Mutating a minibinder against N-(5'-phosphoribosyl)anthranilate isomerase

The target, a bacterial N-(5'-phosphoribosyl)anthranilate isomerase, had this sequence: MEPFIKVCGIQTVAEALGAIDAGANTLGFLIGLTHRAEDGISAATGKTIVEAVPDHIRTVLVTHLLDAAEIAEIARSVGVRAIQIHDDLPVVGVLELRRLLPDVELIKAIHVTGEDALQKAQEYEEYVDRLLLDSRTKDRLGGTGQTHDWNLSRKIVQTVSIPVILAGGLKPENVATAIGQVRPAGIDANSGLEQPDGTKDFDKIRAFARFGRQCRFPTT

The starting binder, a three-helix design of 66 residues, had this one: DRLLRFGMRRAANYLLAYPDLEAAMRDFAERNRDIFGEYLEDPELWERLAEQMIRMRDRYARILEQ

This is the structural model for those sequences.
Amino acid sequence: MEPFIKVCGIQTVAEALGAIDAGANTLGFLIGLTHRAEDGISAATGKTIVEAVPDHIRTVLVTHLLDAAEIAEIARSVGVRAIQIHDDLPVVGVLELRRLLPDVELIKAIHVTGEDALQKAQEYEEYVDRLLLDSRTKDRLGGTGQTHDWNLSRKIVQTVSIPVILAGGLKPENVATAIGQVRPAGIDANSGLEQPDGTKDFDKIRAFARFGRQCRFPTT
Amino acid sequence: DRLLRFGMRRAANYLLAYPDLEAAMRDFAERNRDIFGEYLEDPELWERLAEQMIRMRDRYARILEQ
Repeated sequence: MEPFIKVCGIQTVAEALGAIDAGANTLGFLIGLTHRAEDGISAATGKTIVEAVPDHIRTVLVTHLLDAAEIAEIARSVGVRAIQIHDDLPVVGVLELRRLLPDVELIKAIHVTGEDALQKAQEYEEYVDRLLLDSRTKDRLGGTGQTHDWNLSRKIVQTVSIPVILAGGLKPENVATAIGQVRPAGIDANSGLEQPDGTKDFDKIRAFARFGRQCRFPTT
Repeated sequence: DRLLRFGMRRAANYLLAYPDLEAAMRDFAERNRDIFGEYLEDPELWERLAEQMIRMRDRYARILEQ
């Protein structure tokens, strides 16, 4: 199974094609957000980008919406190959998405904020194709010496039976360590791949993708 | 085993959209021969696999009815 190397927050065709050239095989589009986000885009913009990328690239609608029919309508309009459910859509909604969109991959994001993350991962793993772990802890950079604690994320990877994508604060400087500790089937990053002005940094994406090639989903 | 369980769950979810279960099961398995190829070649293995897919799909369908 091919490693999942996702760059999220893609806003333009140029960013999409540049990320692909740098080694990403999966692109995330933030559409249908319930709050304002600087890197959110319209469904129409998402459709334009999806139409411009090669067919083998996994295109992912990232959404906070809680209505399966509304999500499905946007996904059809944009033409994405996958949906990342980034909020509390219940299992019945996930199964409804599956019925409405049988050829679209479903990814459930799990916020790794406490021990209940494992229980939530186990609840959803039967109904989705992949999990994505938002394992970012609240860091106080420069002041406290806090490190990323990936122990719970590793436990989730060892416990569930589907591919797990590691996300949450990943950047070229920490991703090799994160992969070694968590052993995920893929990686995802957004702000950690940006220049200071918020545009994509393709050298960071290239470094990130190179480490992402080490990700595995054990078949035995 | 891990790959087969993953494939079985995906198959059962796929079957929710398609009323002709036999045709849908074969179509899904053909698209995923890296998981299901040996089952497609052996009618007895296929029959047992298909029964499991249907049981899983039916459980998911009951959840939707709630």

The site on the target combined acidic residues (D103, E125, E126, D129) with nonpolar surfaces around L95 and Y127, at P102, and around I162, P163 and F217. The binder's first helix ran across it, with the second helix near the target's D103 and the third against its L95 and Y127. All structures and binding effects described here were computed, and however reasonable they look, none was measured.

The first candidate combined N13H, D27R and W46L, and it ranked higher than the start. In helix 1, H13 kept the asparagine's packing against the target's R98 and added a hydrogen bond to it. In helix 2, R27 formed a salt bridge with the target's D103, where the aspartate had made no lasting contact. Position 46 stayed off the interface, and the binder's Y60 lost its contacts with the target's E126. A positive charge plausibly suited the acidic D103, but no single mutation could be credited. All three were carried forward.

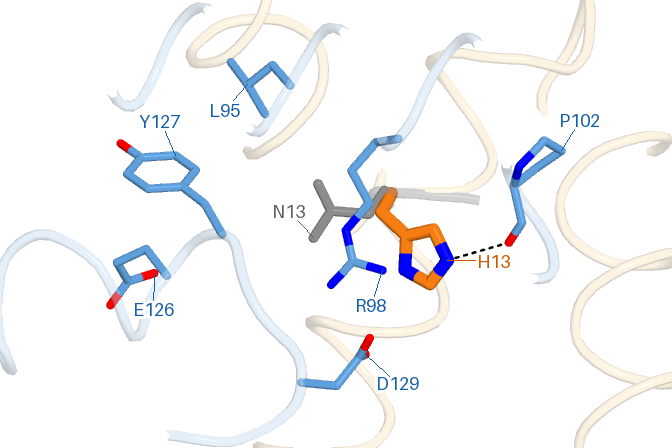
N13H, with the old side chain in gray, the new one in orange and target residues, including R98 and P102, in blue. Dashes in these pictures mark polar contacts in a single prediction; the text goes by what most predictions agree on, which may be fewer bonds.

A17Y with Y60F was strongly disfavored by the calculation. The small A17 in helix 1 had rested against the target's R99 and P102, and Y60 in helix 3 against its L95 and Y127. The candidate could not be placed reliably on the target. Crowding at position 17 or loss of the hydroxyl at position 60 might have been responsible, and neither mutation was kept.

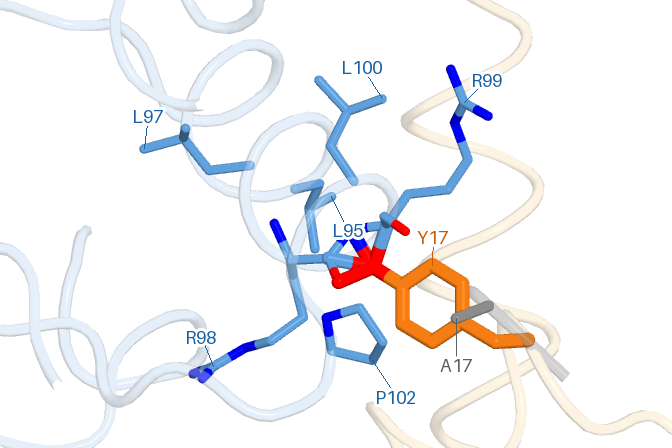
A17Y near the target's R98, R99 and P102.

Next came L3H, Y18M and Y60F, which together ranked far lower than the best design so far. The binder's L3 had touched the target's T219, and its loop residue Y18 had lain on the target's P102. Again the binding mode was uncertain, and the set was dropped. Y60F was common to this candidate and the previous one, which cast suspicion on it without isolating it.

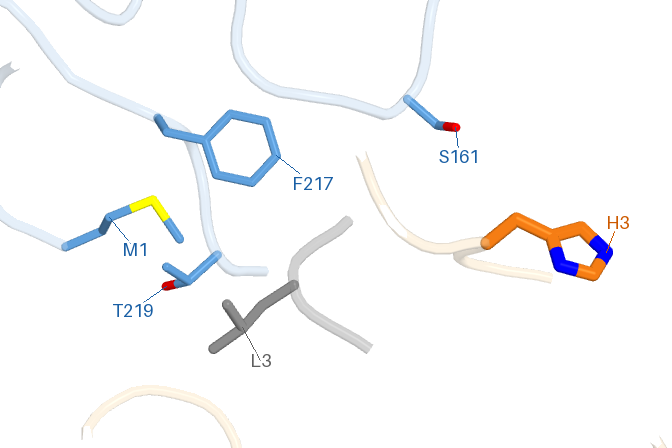
L3H, with the variant overlaid on the earlier design's pose, near the target's F217 and T219.

R2M on its own ranked lower and was set aside. At the beginning of helix 1, R2 had hydrogen-bonded to the backbone of the target's V157 and V160 and leaned on its F217. A methionine side chain cannot donate such bonds, but with no dependable model of this complex, the cause remained open.

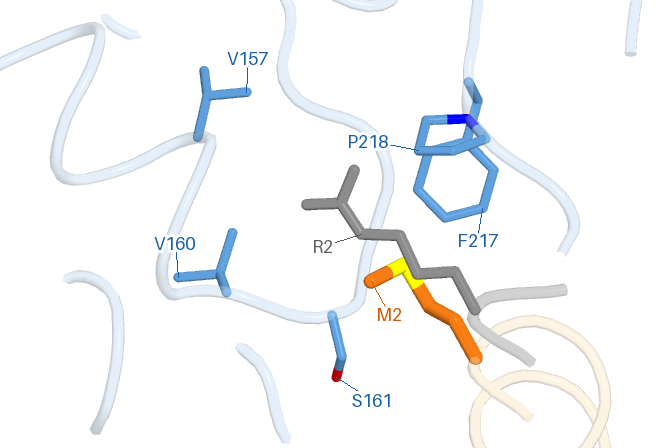
R2M beside the target's V157, V160 and F217.

The calculation favored R9Y. In helix 1, the arginine had formed salt bridges with the target's E125 and E126 and a hydrogen bond to its S161. The tyrosine instead packed against both glutamates and reached the target's I162, while the binder's R5 took up a hydrogen bond to S161. A ring covering nonpolar surface may have been worth more than the charge pairs, which often gain little when water competes for them. Y9 joined the best design so far.

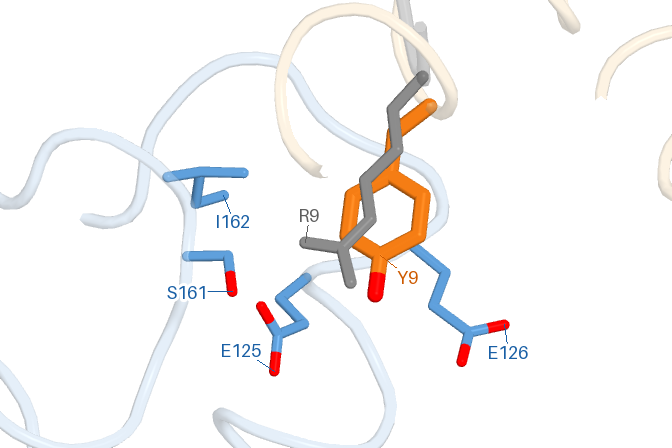
R9Y among the target's E125, E126, S161 and I162.

Pairing F6E with M56K gave a candidate that ranked far lower. F6 in helix 1 had nestled among the target's M1, D129, I162, P163 and F217, whereas M56 in helix 3 only grazed its E126. No trustworthy pose emerged. Placing a carboxylate in a largely nonpolar patch, beside an aspartate, seemed the likelier cause, although the mutations were not separated. Both were discarded.

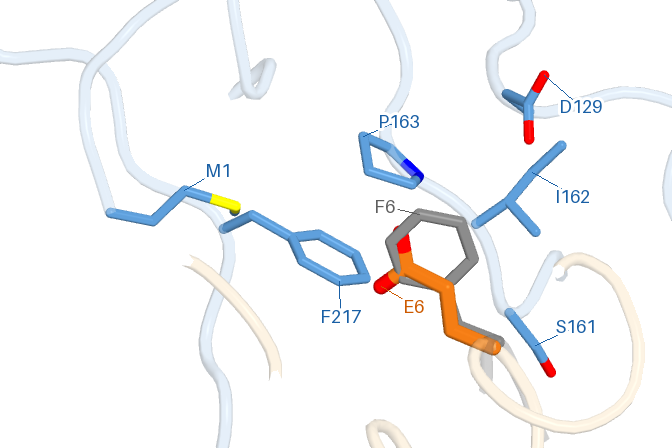
F6E among the target's M1, D129, I162, P163 and F217.

The charge reversal R31E was disfavored and was not retained. From helix 2, R31 had held the target's D103 through a salt bridge, packing and a hydrogen bond to its backbone. The glutamate made no persistent contact, and the bridge from the binder's R27 to D103 vanished too. Repulsion between like charges probably loosened this edge of the modelled interface.

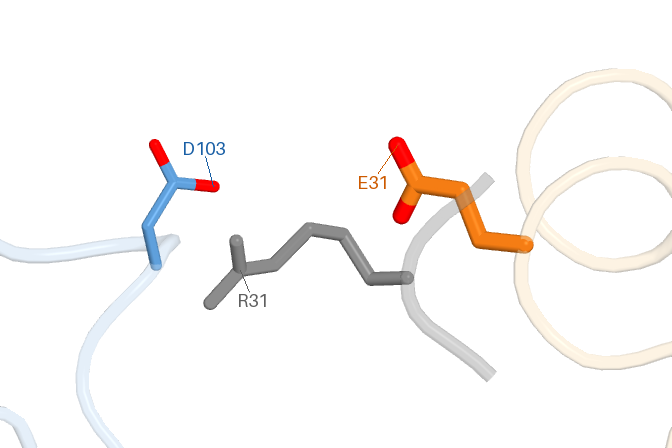
R31E opposite the target's D103.

R2M was tried again, now with Y9 present, and ranked about level with the best design so far. Methionine gave up the arginine's hydrogen bonds to the backbone of the target's V157, Q158 and V160, but kept its packing against S161, F217 and P218. Those bonds thus appeared dispensable in this background, although the same mutation had been disfavored earlier. R2 stayed.

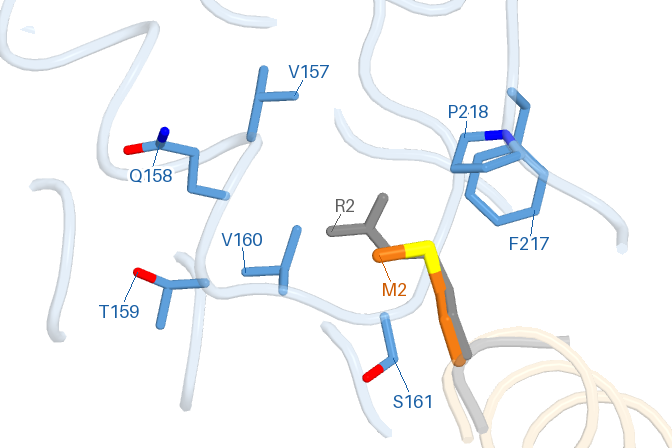
R2M near the target's V157, Q158, V160, S161, F217 and P218.

D1Y, R2V and R10M together ranked much lower. The binder's D1 had brushed the target's T219, and Y1 found no stable partner. The short V2 scarcely reached the target's F217, losing both the arginine's hydrogen bonds and most of its packing. In helix 1, M10 only skimmed the target's D129, with which R10 had formed a salt bridge. Either loss could have mattered, and all three mutations were dropped.

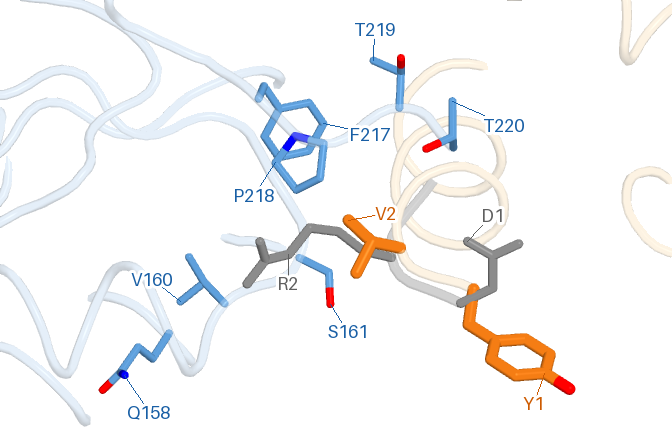
R2V and D1Y near the target's F217, P218 and T219.

With I63V, the design ranked lower. In helix 3, the isoleucine had packed against the target's V91, V92, L95 and Y127, while valine, one carbon shorter, touched only L95. This nonpolar patch apparently needed the longer reach, so I63 remained.

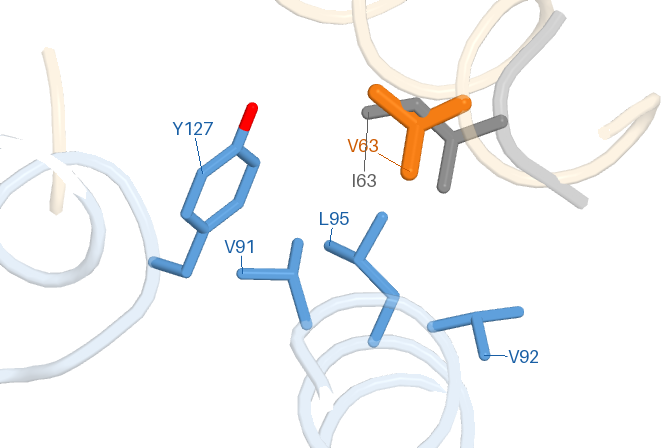
I63V facing the target's V91, V92, L95 and Y127.

The calculation heavily disfavored the combination of Y9H, H13A and I63N, and it was abandoned. The mutations shrank the ring that lay on the target's E125, E126 and I162, removed the ring against its R98, and put a polar amide where isoleucine had met its nonpolar patch. Each could have cost packing, but the pose was too uncertain to show which did.

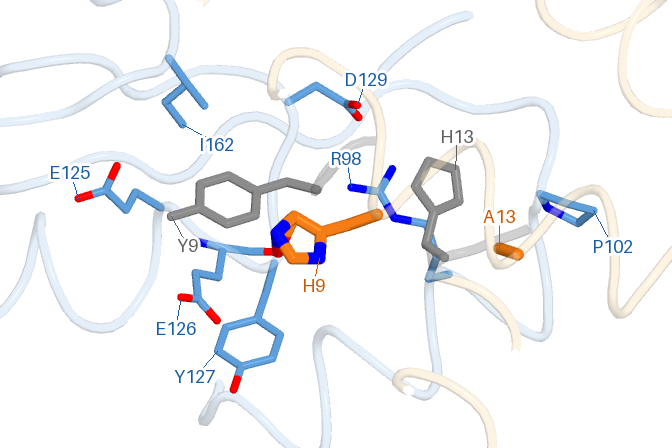
Y9H and H13A near the target's R98, E125, E126 and I162.

Y18F with L49V ranked higher, and both were carried forward. The phenylalanine lay on the target's P102 just as the tyrosine had, so that contact needed no hydroxyl. Position 49, in helix 3, was off the interface before and after. Elsewhere, the binder's H13, L16 and M56 gained packing against the target's V128, L95 and Y127, respectively. A small shift in fit was possible, but the mutated residues' own contacts did not explain the gain.

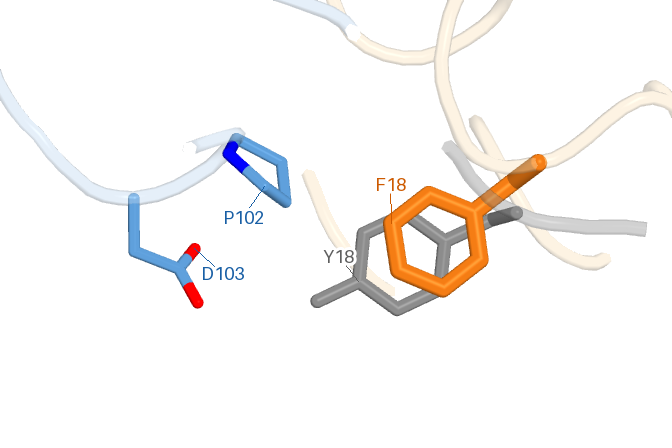
Y18F beside the target's P102 and D103.

The reversion Y9R was disfavored. Arginine recovered its salt bridges with the target's E125 and E126 and its hydrogen bond to S161, but lost the contact with I162. The binder's R2 also lost contacts with the target's Q158, S161 and P218. This supported the earlier inference that ring packing suited the position better than charge pairing, and Y9 stayed.

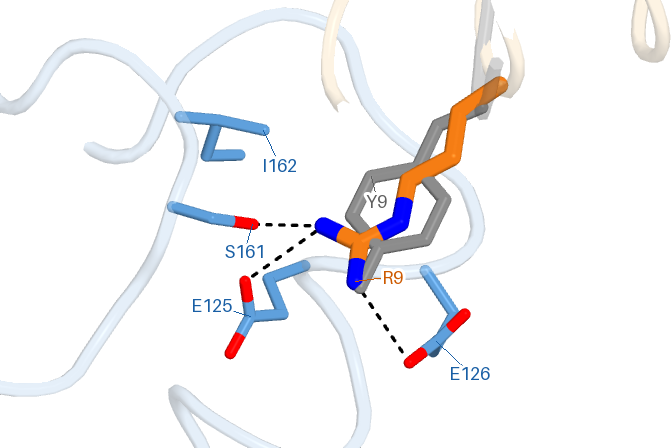
Y9R among the target's E125, E126, S161 and I162.

A candidate carrying L3M and R27A ranked lower and was not kept. Methionine touched the target's F217 and T219 as leucine had, whereas alanine could not sustain the salt bridge to its D103. That lost bridge was the more obvious explanation, though L3M may have contributed, and the binder's F6 and M56 also lost some packing.

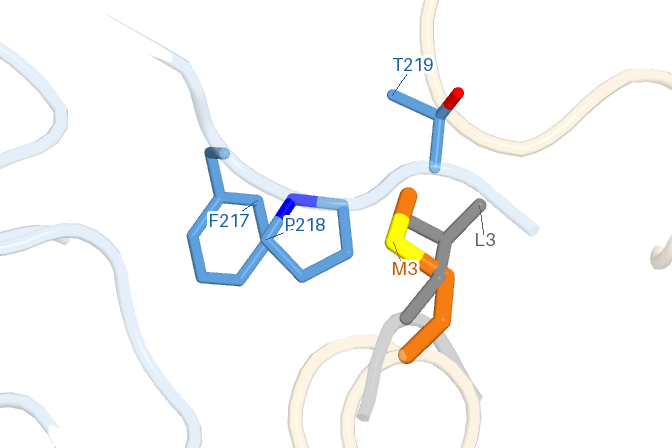
L3M next to the target's F217, P218 and T219.

F6W was favored by the calculation and was adopted. Tryptophan preserved the phenylalanine's packing against the target's M1, I162, P163 and F217, extended it to R130, and replaced packing on D129 with a hydrogen bond to that residue's backbone. The indole, a larger ring with an NH donor, seemed well matched to a nonpolar patch with a polar rim.

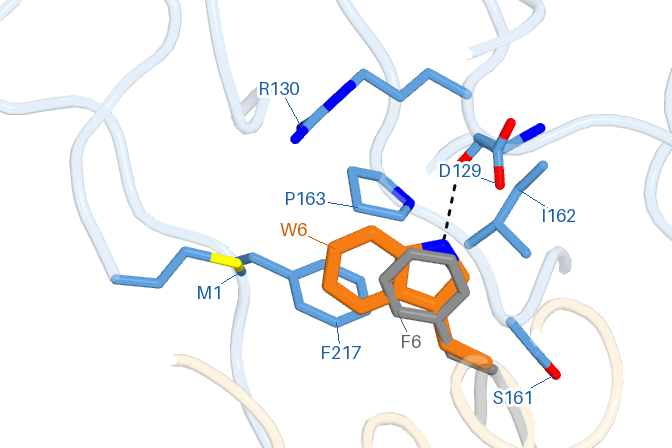
F6W among the target's M1, D129, R130, I162, P163 and F217.

The best design overall carried F6W, R9Y, N13H, Y18F, D27R, W46L and L49V. It ranked far higher than the start, and its interface was predicted with confidence. Its sequence was: DRLLRWGMYRAAHYLLAFPDLEAAMRRFAERNRDIFGEYLEDPELLERVAEQMIRMRDRYARILEQ

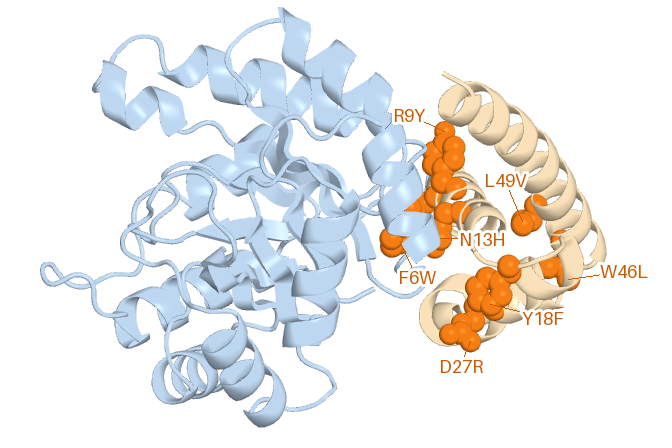
The final complex, with the target in pale blue, the binder in pale orange and side chains that differ from the start as orange spheres.

For this target, the predictions favored aromatic rings along the binder's first helix: tryptophan at position 6, against the target's I162, P163 and F217, and tyrosine at position 9, across its E125, E126 and I162. They preferred isoleucine to valine at binder position 63, on the patch around the target's L95, and arginine to glutamate at position 31, facing its D103. Binder position 2 seemed to suit a long side chain, with arginine the safer choice. With less certainty, because they changed only in combinations, the predictions supported the binder's R27 near the target's D103, R10 at D129, H13 against R98, A17 and F18 on P102, and Y60 against L95 and Y127.

The predictions argued against acidic side chains facing the target's D103 and against shortening those that filled its nonpolar patches, and more tentatively against polar residues in those patches. Charge pairing was not always preferred: beside the target's E125 and E126, a ring that also reached nonpolar surface ranked higher than an arginine.